# Nanobody replacements at the interface with a PadR domain protein

The target is the transcription regulator PadR N-terminal domain-containing protein.

Target sequence: MSEYSLKERVQMLTSSLVYGGPMTFEQIKKLDWLKNTSEYGILFYLREAERYEWIKTKCFKGDKPNIYSATAKGRKMADARD

Starting nanobody: ELQLVESGGGLVQAGGSLTVSCAASGDTSSIKNMGWSRQAPGKERELVAEISRGGSTNYADTVKGRFTISRDNAKNTLYLQMNSLKPEDTAMYYCAALVRTSSGRAVLHWGQGTQVTVSG

Folding the sequences together gives this model.
Amino acid sequence: MSEYSLKERVQMLTSSLVYGGPMTFEQIKKLDWLKNTSEYGILFYLREAERYEWIKTKCFKGDKPNIYSATAKGRKMADARD
Amino acid sequence: ELQLVESGGGLVQAGGSLTVSCAASGDTSSIKNMGWSRQAPGKERELVAEISRGGSTNYADTVKGRFTISRDNAKNTLYLQMNSLKPEDTAMYYCAALVRTSSGRAVLHWGQGTQVTVSG
């Protein structure tokens, strides 16, 4: 937690979606760099990424999982970090 | 359907203590973890603390040793005891609850926040 700032972790999450494509929450949980992060923390990063407009969330009716994907703004952010 | 209402915010002198509360109502049976975050004007939101249904806690380094998160599962109420408050703790404090279904759907529900202002 102290290794990276909140913004850096949100950027890392966005980059994971840029390189890995759209993911469900369960797929995001399995990312190696998130293995010690609680579900609460991961959902918080997703909310912040949405607030930055770096990702978008596709919601479905019923119990189908949400799908998270990088936006064009998020891809531009990830490229700039390289 | 799930509603979270924070209370207990206010003005306090540096070095003082304050407890904020969050009452959950509605569809509370699916709540797993609960937690607190905060945001000062012009600053990024910050995770403060979280607690599982079983009582396991996690704290941001900036508040360790000063803040204590707790929950009363029978009352569906979350607490944050804040001691040794500093001016940099001034922020809107937001309660959140993680709701998770058996199909893997997970979301955070948020309250509207309660203002904590630390003077001095």
């Amino acid at each position: 937690m102290s290794e990276y700032s909140l913004k850096e972790r949100v950027q890392m999450l966005t980059s994971s979606l840029v390189y890995g494509g759209p993911m469900t929450f369960e797929q995001i949980k399995k990312l190696d760099w998130l293995k010690n992060t609680s579900e609460y923390g991961i959902l918080f990063y997703l909310r912040e990424a949405e607030r930055y407009e770096w990702i978008k969330t596709k919601c479905f009716k019923g119990d189908k999982p949400n799908i998270y994907s990088a936006t064009a703004k998020g891809r531009k952010m990830a490229d700039a970090r390289d | 359907e799930l509603q979270l209402v924070e209370s207990g915010g206010g003005l306090v002198q540096a070095g003082g203590s304050l407890t904020v509360s969050c009452a959950a109502s509605g569809d509370t049976s699916s709540i797993k973890n609960m937690g607190w975050s905060r945001q000062a004007p012009g600053k990024e939101r910050e995770l403060v603390a979280e607690i599982s249904r079983g009582g396991s806690t996690n704290y941001a380094d900036t508040v360790k040793g000063r803040f204590t998160i707790s929950r009363d599962n029978a009352k569906n109420t979350l607490y944050l005891q804040m001691n040794s408050l500093k001016p940099e703790d001034t922020a809107m404090y937001y309660c959140a609850a993680l709701v998770r279904t058996s199909s893997g759907r997970a979301v955070l529900h948020w309250g509207q926040g309660t203002q904590v202002t630390v003077s001095g």

All structures and binding outcomes here are computed predictions, and none has been checked by experiment.

## M34→L and G35→W

The first candidate replaces two CDR1 residues that only graze target Y40. The predicted result is that binding deteriorates. No reliable pose emerges, and the two effects cannot be separated. The starting design remains the parent, the best design so far and the basis for the next candidate.

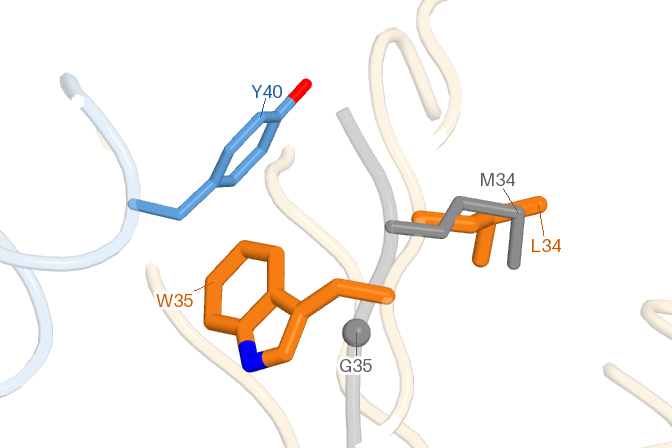
M34→L and G35→W beside target Y40, with old side chains gray, new ones orange and target residues blue. Only one of the repeated predictions is pictured each time, with dashes for its possible hydrogen bonds; a bond that most other predictions lack is treated as absent in the text.

## R105→N

R105 in CDR3 hydrogen-bonds to the backbone of target F60 and G62. The effect of R105→N on predicted binding is favorable, and this candidate becomes the parent. N105 rests against target P65 and N66 and hydrogen-bonds to both the backbone and side chain of N66, although binder N33 loses its contact with target Y40. A short amide probably fits this target loop better than a long, flexible arginine.

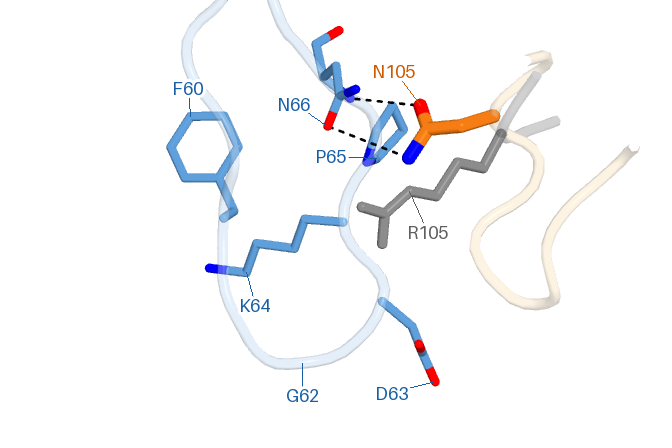
R105→N with target F60 and G62 through N66.

## R100→N and L108→F

In CDR3, R100 forms salt bridges with target E26 and E39 near the like-charged K29, while L108 lies against target Y40, L43 and F44. With both replacements in place, the binder appears in the model to underperform the parent. Its placement is uncertain, but removing the positive charge opposite two carboxylates may contribute.

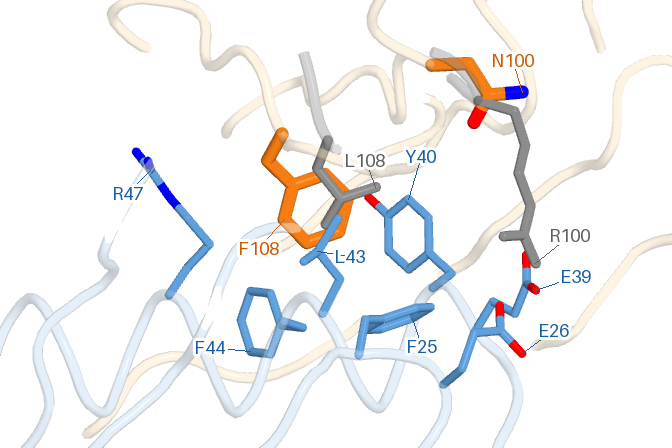
R100→N and L108→F with target E26, E39, Y40, L43 and F44.

## G35→Q and A106→L

G35 in CDR1 brushes target Y40, and A106 in CDR3 sits against target F25 and L43. Per the model, binding after these replacements moves sharply downward, with no dependable pose. Both add bulk where the parent has very little, so either could crowd the interface.

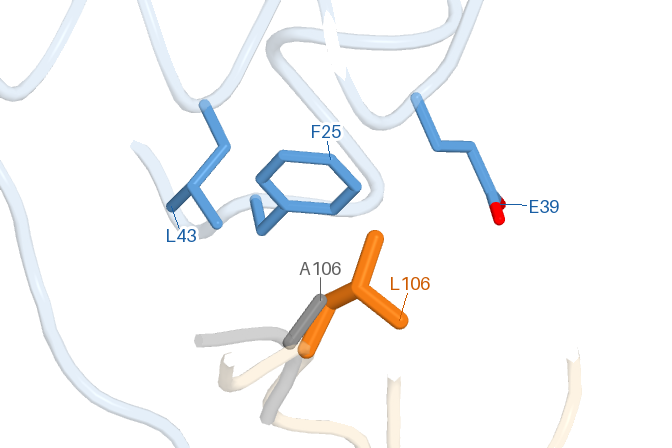
A106→L with target F25, E39 and L43.

## E50→I and L108→M

E50 in CDR2 hydrogen-bonds to target S38 and touches Y40, while binder L108 contacts target Y40, L43 and F44. Versus the parent, this candidate is predicted to bind far worse, and its pose is unresolved. Isoleucine cannot form the hydrogen bond, though the more flexible methionine may also carry a cost.

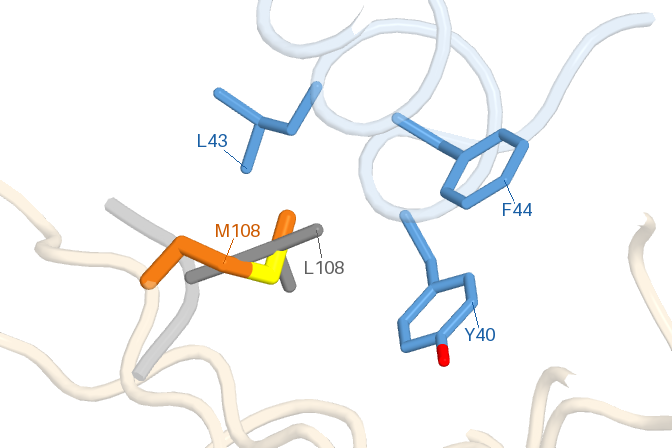
L108→M laid onto the parent's pose, with target Y40, L43 and F44.

## E50→G and S103→Y

This candidate removes the E50 side chain, which meets target S38 and Y40, and enlarges S103, a CDR3 residue touching target D63. Computed binding deteriorates greatly versus the parent. With no trustworthy pose, both the lost carboxylate and the added ring remain possible causes.

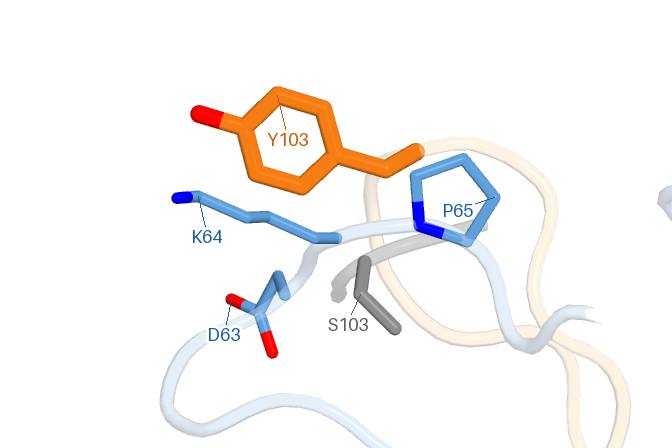
S103→Y with target D63, K64 and P65.

## S102→L

S102 in CDR3 makes only marginal contact with target D63. For S102→L, the prediction is that binding holds steady, and the parent is kept. Leucine finds no lasting partner on the target, which probably leaves its added hydrophobic surface unused.

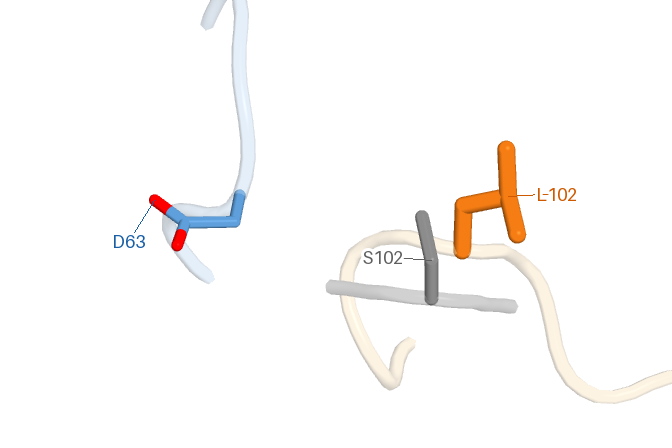
S102→L with target D63.

## G35→V

Here G35, just within reach of target Y40, is replaced alone. The effect on modelled binding is detrimental, and no clear pose results. That even valine is disfavored suggests the site has little room for a side chain or depends on glycine's backbone freedom.

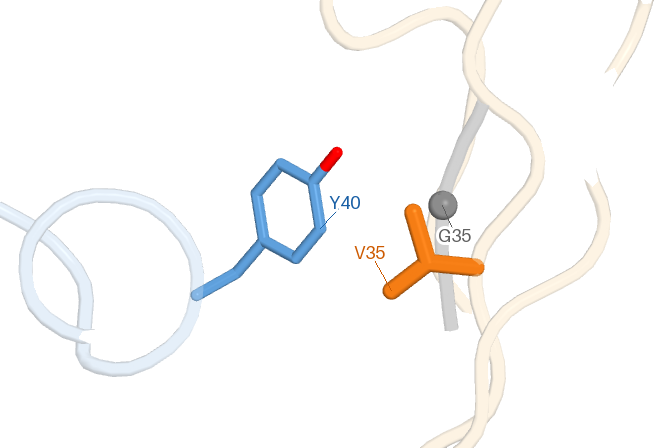
G35→V with target Y40.

## R100→Y

Binder R100 pairs with target E26 and E39 and lies close to target K29. With tyrosine in its place, the binder appears to match the parent in predicted binding, and arginine stays. Y100 leans on target E39 and hydrogen-bonds to it. These contacts, together with relief of the repulsion from K29, may offset the lost salt bridges.

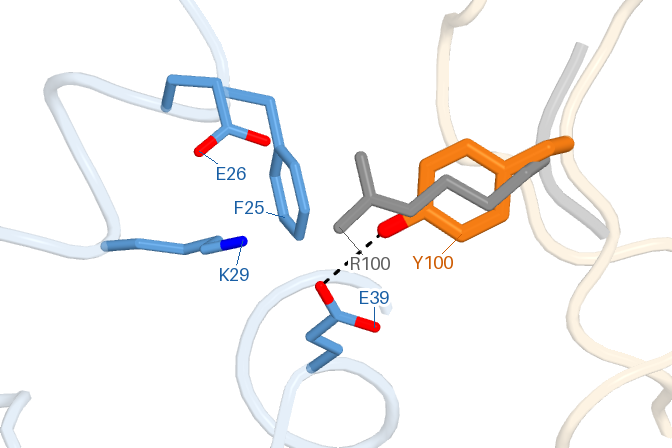
R100→Y with target F25, E26, K29 and E39.

## G35→N

This replacement puts a polar amide at G35, which lightly touches target Y40. Per the model, binding falls far below that of the parent, and the binder cannot be placed reliably. Asparagine fares worse than valine, perhaps because it adds a poorly satisfied polar group to an already cramped site.

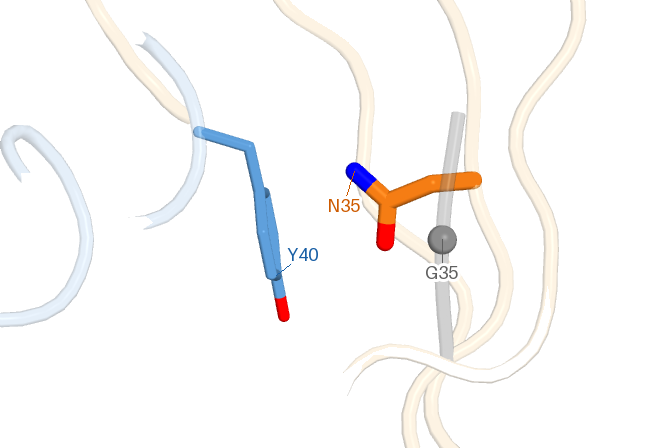
G35→N with target Y40.

## G54→S

G54 in CDR2 has no persistent contact with the target. Versus the parent, G54→S is expected to bind about equally well, and it is not adopted. Serine also makes no stable contact, consistent with a position outside the interface.

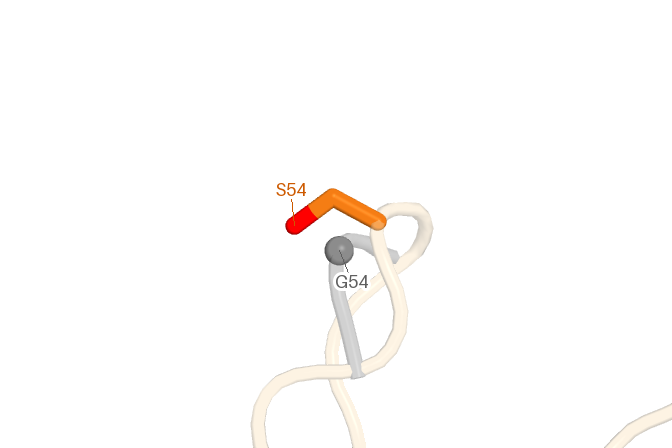
G54→S, with no target residue near enough to be drawn.

## L108→F

L108, the CDR3 residue against target Y40, L43 and F44, is now replaced alone. Predicted binding improves over the parent, and F108 is carried forward alongside N105. Phenylalanine keeps these contacts and also reaches target R47, so its broad ring probably covers this aromatic and aliphatic patch more fully. The result points to R100→N as the liability in the earlier pairing.

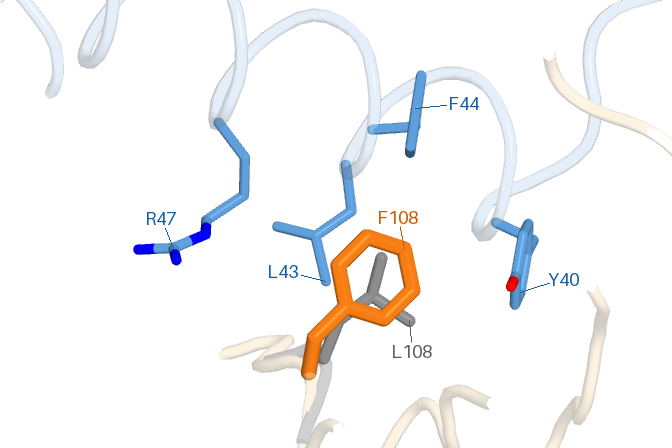
L108→F with target Y40, L43, F44 and R47.

## N105→Y and A106→I

In CDR3, N105 touches target P65 and hydrogen-bonds to N66, and binder A106 meets target F25 and L43. The computed outcome is that binding deteriorates severely, leaving no credible pose. Tyrosine is unlikely to reproduce the amide's hydrogen bonds, and branched isoleucine may not fit in alanine's space, but neither effect is isolated.

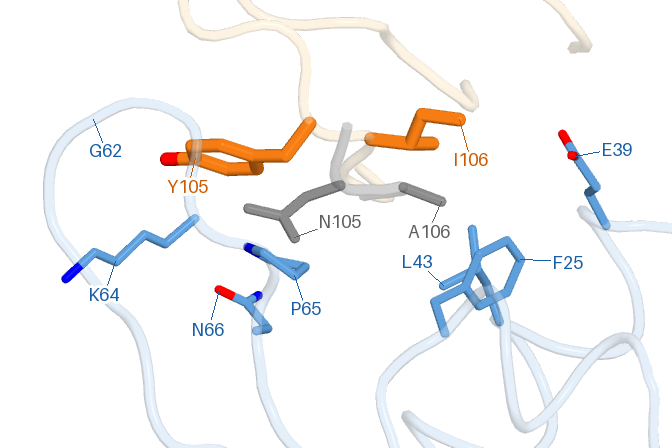
N105→Y and A106→I with target F25, L43, P65 and N66.

## N33→Y

In the current parent, N33 of CDR1 rests on target Y40. The effect of N33→Y on predicted binding is strongly detrimental. Y33 contacts target E39 and Y40, but Y40 loses its hydrogen bond to the binder's G35 backbone and its packing with binder L47 and A96. The new ring seems to dislodge Y40 from its seat on the nanobody.

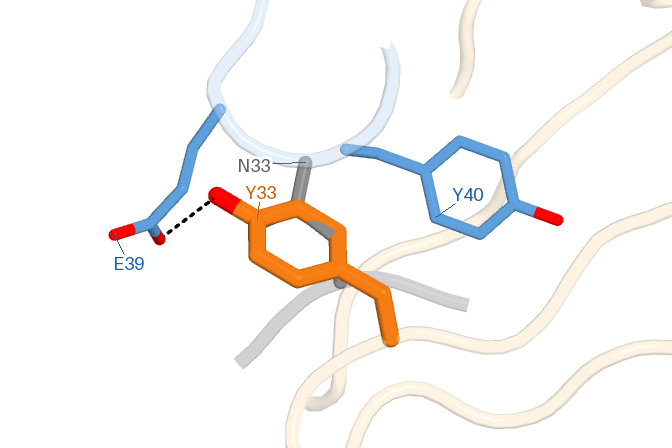
N33→Y with target E39 and Y40.

## G104→K and A106→I

In CDR3, G104 scarcely reaches target E26, while A106 contacts target F25 and L43. With these replacements, the modelled binder falls well short of the parent. K104 lies against target D63 and P65, and binder S102 and S103 gain hydrogen bonds to D63. However, I106 retains only target L43, binder R100 loses its salt bridge to target E26, and binder G35 loses its hydrogen bond to target Y40. CDR3 may be shifting toward the target loop at the expense of more valuable helix contacts.

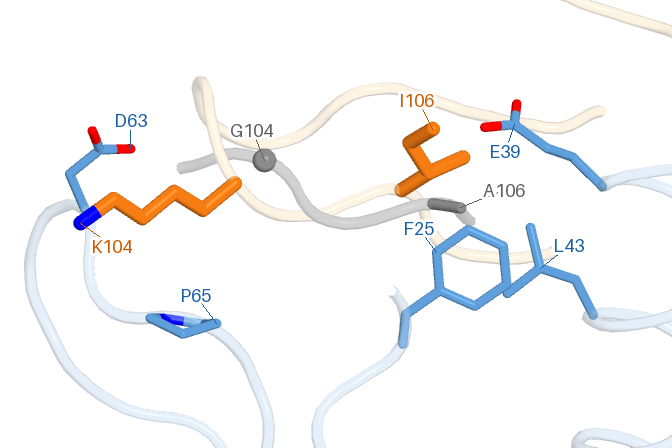
G104→K and A106→I with target F25, E39, L43, D63 and P65.

## N105→H

Binder N105 sits against target P65 and N66, hydrogen-bonding to the latter's backbone and side chain. Per the model, binding after N105→H drops steeply, and no pose is well supported. Histidine can also donate and accept hydrogen bonds, so the amide's size and geometry probably matter more than polarity alone.

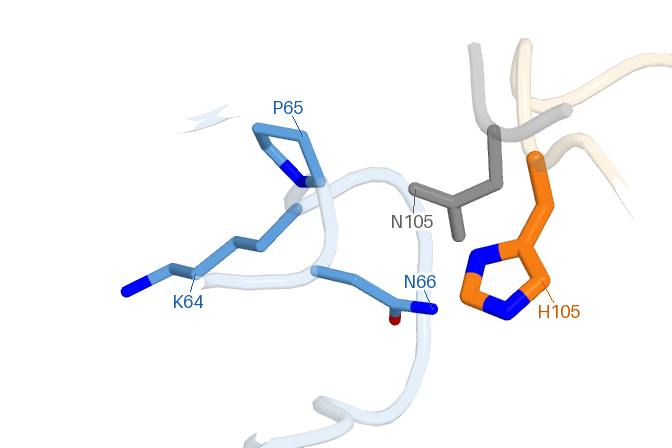
N105→H with target K64, P65 and N66.

## S103→T

S103 in CDR3 touches target D63. Versus the parent, S103→T is predicted to bind about as well, and serine is retained. Threonine keeps the same contact, suggesting that its methyl group adds little. In the framework, D61 gains a contact with target M1, while R45 loses one with target F44.

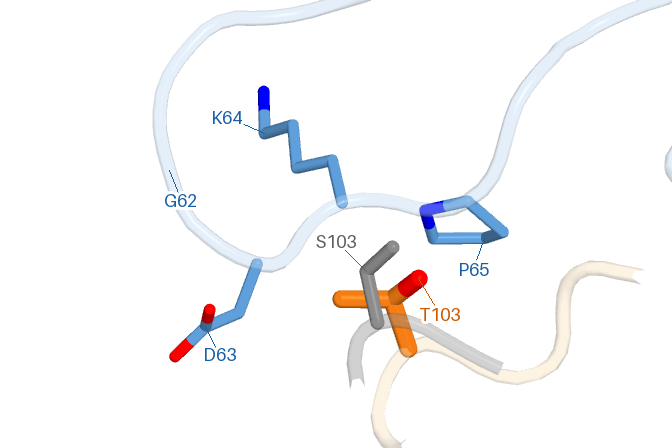
S103→T with target G62, D63, K64 and P65.

## N33→D and E50→D

N33 in CDR1 and E50 in CDR2 both contact target Y40, and E50 also hydrogen-bonds to target S38. Modelled binding improves, and this candidate becomes the parent. D50 preserves both interactions with a shorter side chain. D33 stays against target Y40 and adds a hydrogen bond to its backbone, despite the nearby negative charge of target E39. Binder K32 now touches E39 but also approaches the like-charged target K29. The aspartates may fit more snugly around Y40, although neither can be credited separately.

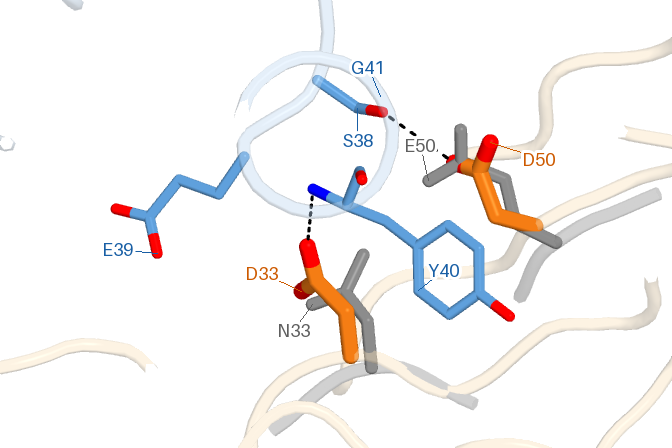
N33→D and E50→D with target S38, E39, Y40 and G41.

## G35→R

In this parent, the backbone of G35 hydrogen-bonds to target Y40. For G35→R, the prediction is that binding deteriorates sharply, with no settled pose. A long, charged side chain probably obstructs the approach of Y40, in keeping with the other candidates altered at this position.

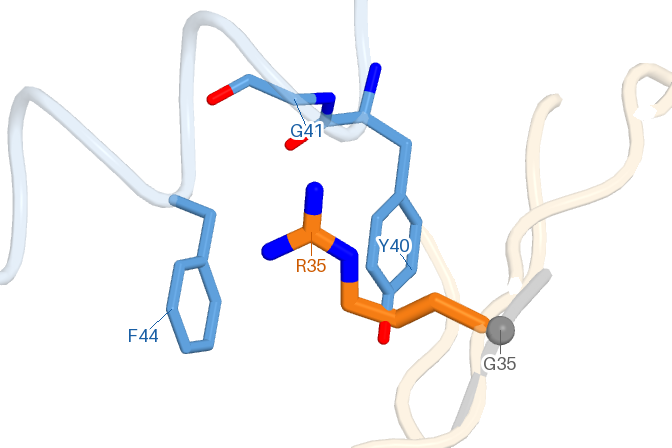
G35→R laid onto the parent's pose, with target Y40, G41 and F44.

## Final design: N33→D, E50→D, R105→N and L108→F

The best design carries these four replacements. It is predicted to bind far better than the starting nanobody, and its interface is modelled with moderate confidence.

Final sequence: ELQLVESGGGLVQAGGSLTVSCAASGDTSSIKDMGWSRQAPGKERELVADISRGGSTNYADTVKGRFTISRDNAKNTLYLQMNSLKPEDTAMYYCAALVRTSSGNAVFHWGQGTQVTVSG

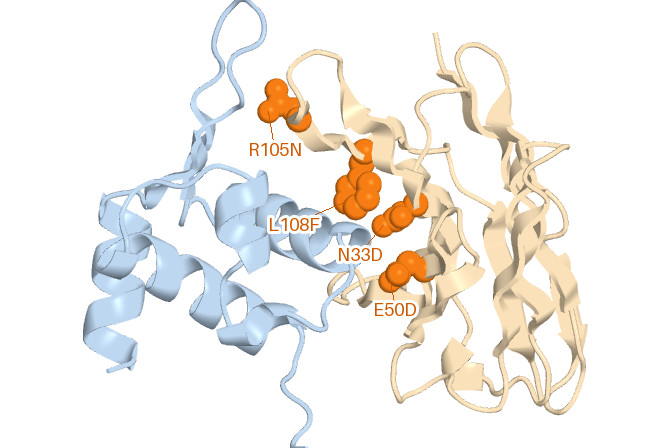
The final complex, with the target pale blue, the binder pale orange and side chains that differ from the start as orange spheres.

The predictions favor a binder that fits closely around target Y40 and covers the neighboring L43 and F44. Binder L47, A96, L98 and W110 supply hydrophobic contacts, and phenylalanine serves better than leucine at position 108. Around Y40, the preferred arrangement is glycine at binder position 35, whose backbone forms a hydrogen bond, with aspartates at 33 and 50 taken as a pair.

In CDR3, the predictions favor asparagine at 105 to hydrogen-bond with target N66. Position 100 appears to need a long side chain with a polar end that reaches target E39, and either arginine or tyrosine serves. Alanine is the safest choice at 106, although larger residues appear only in paired replacements. The modest changes at 54, 102 and 103 are tolerated without predicted gain. The changes to avoid are an added side chain at 35, a bulky ring at 33 or 105, and new contacts around target D63 that come at the cost of those with F25, E26 and Y40.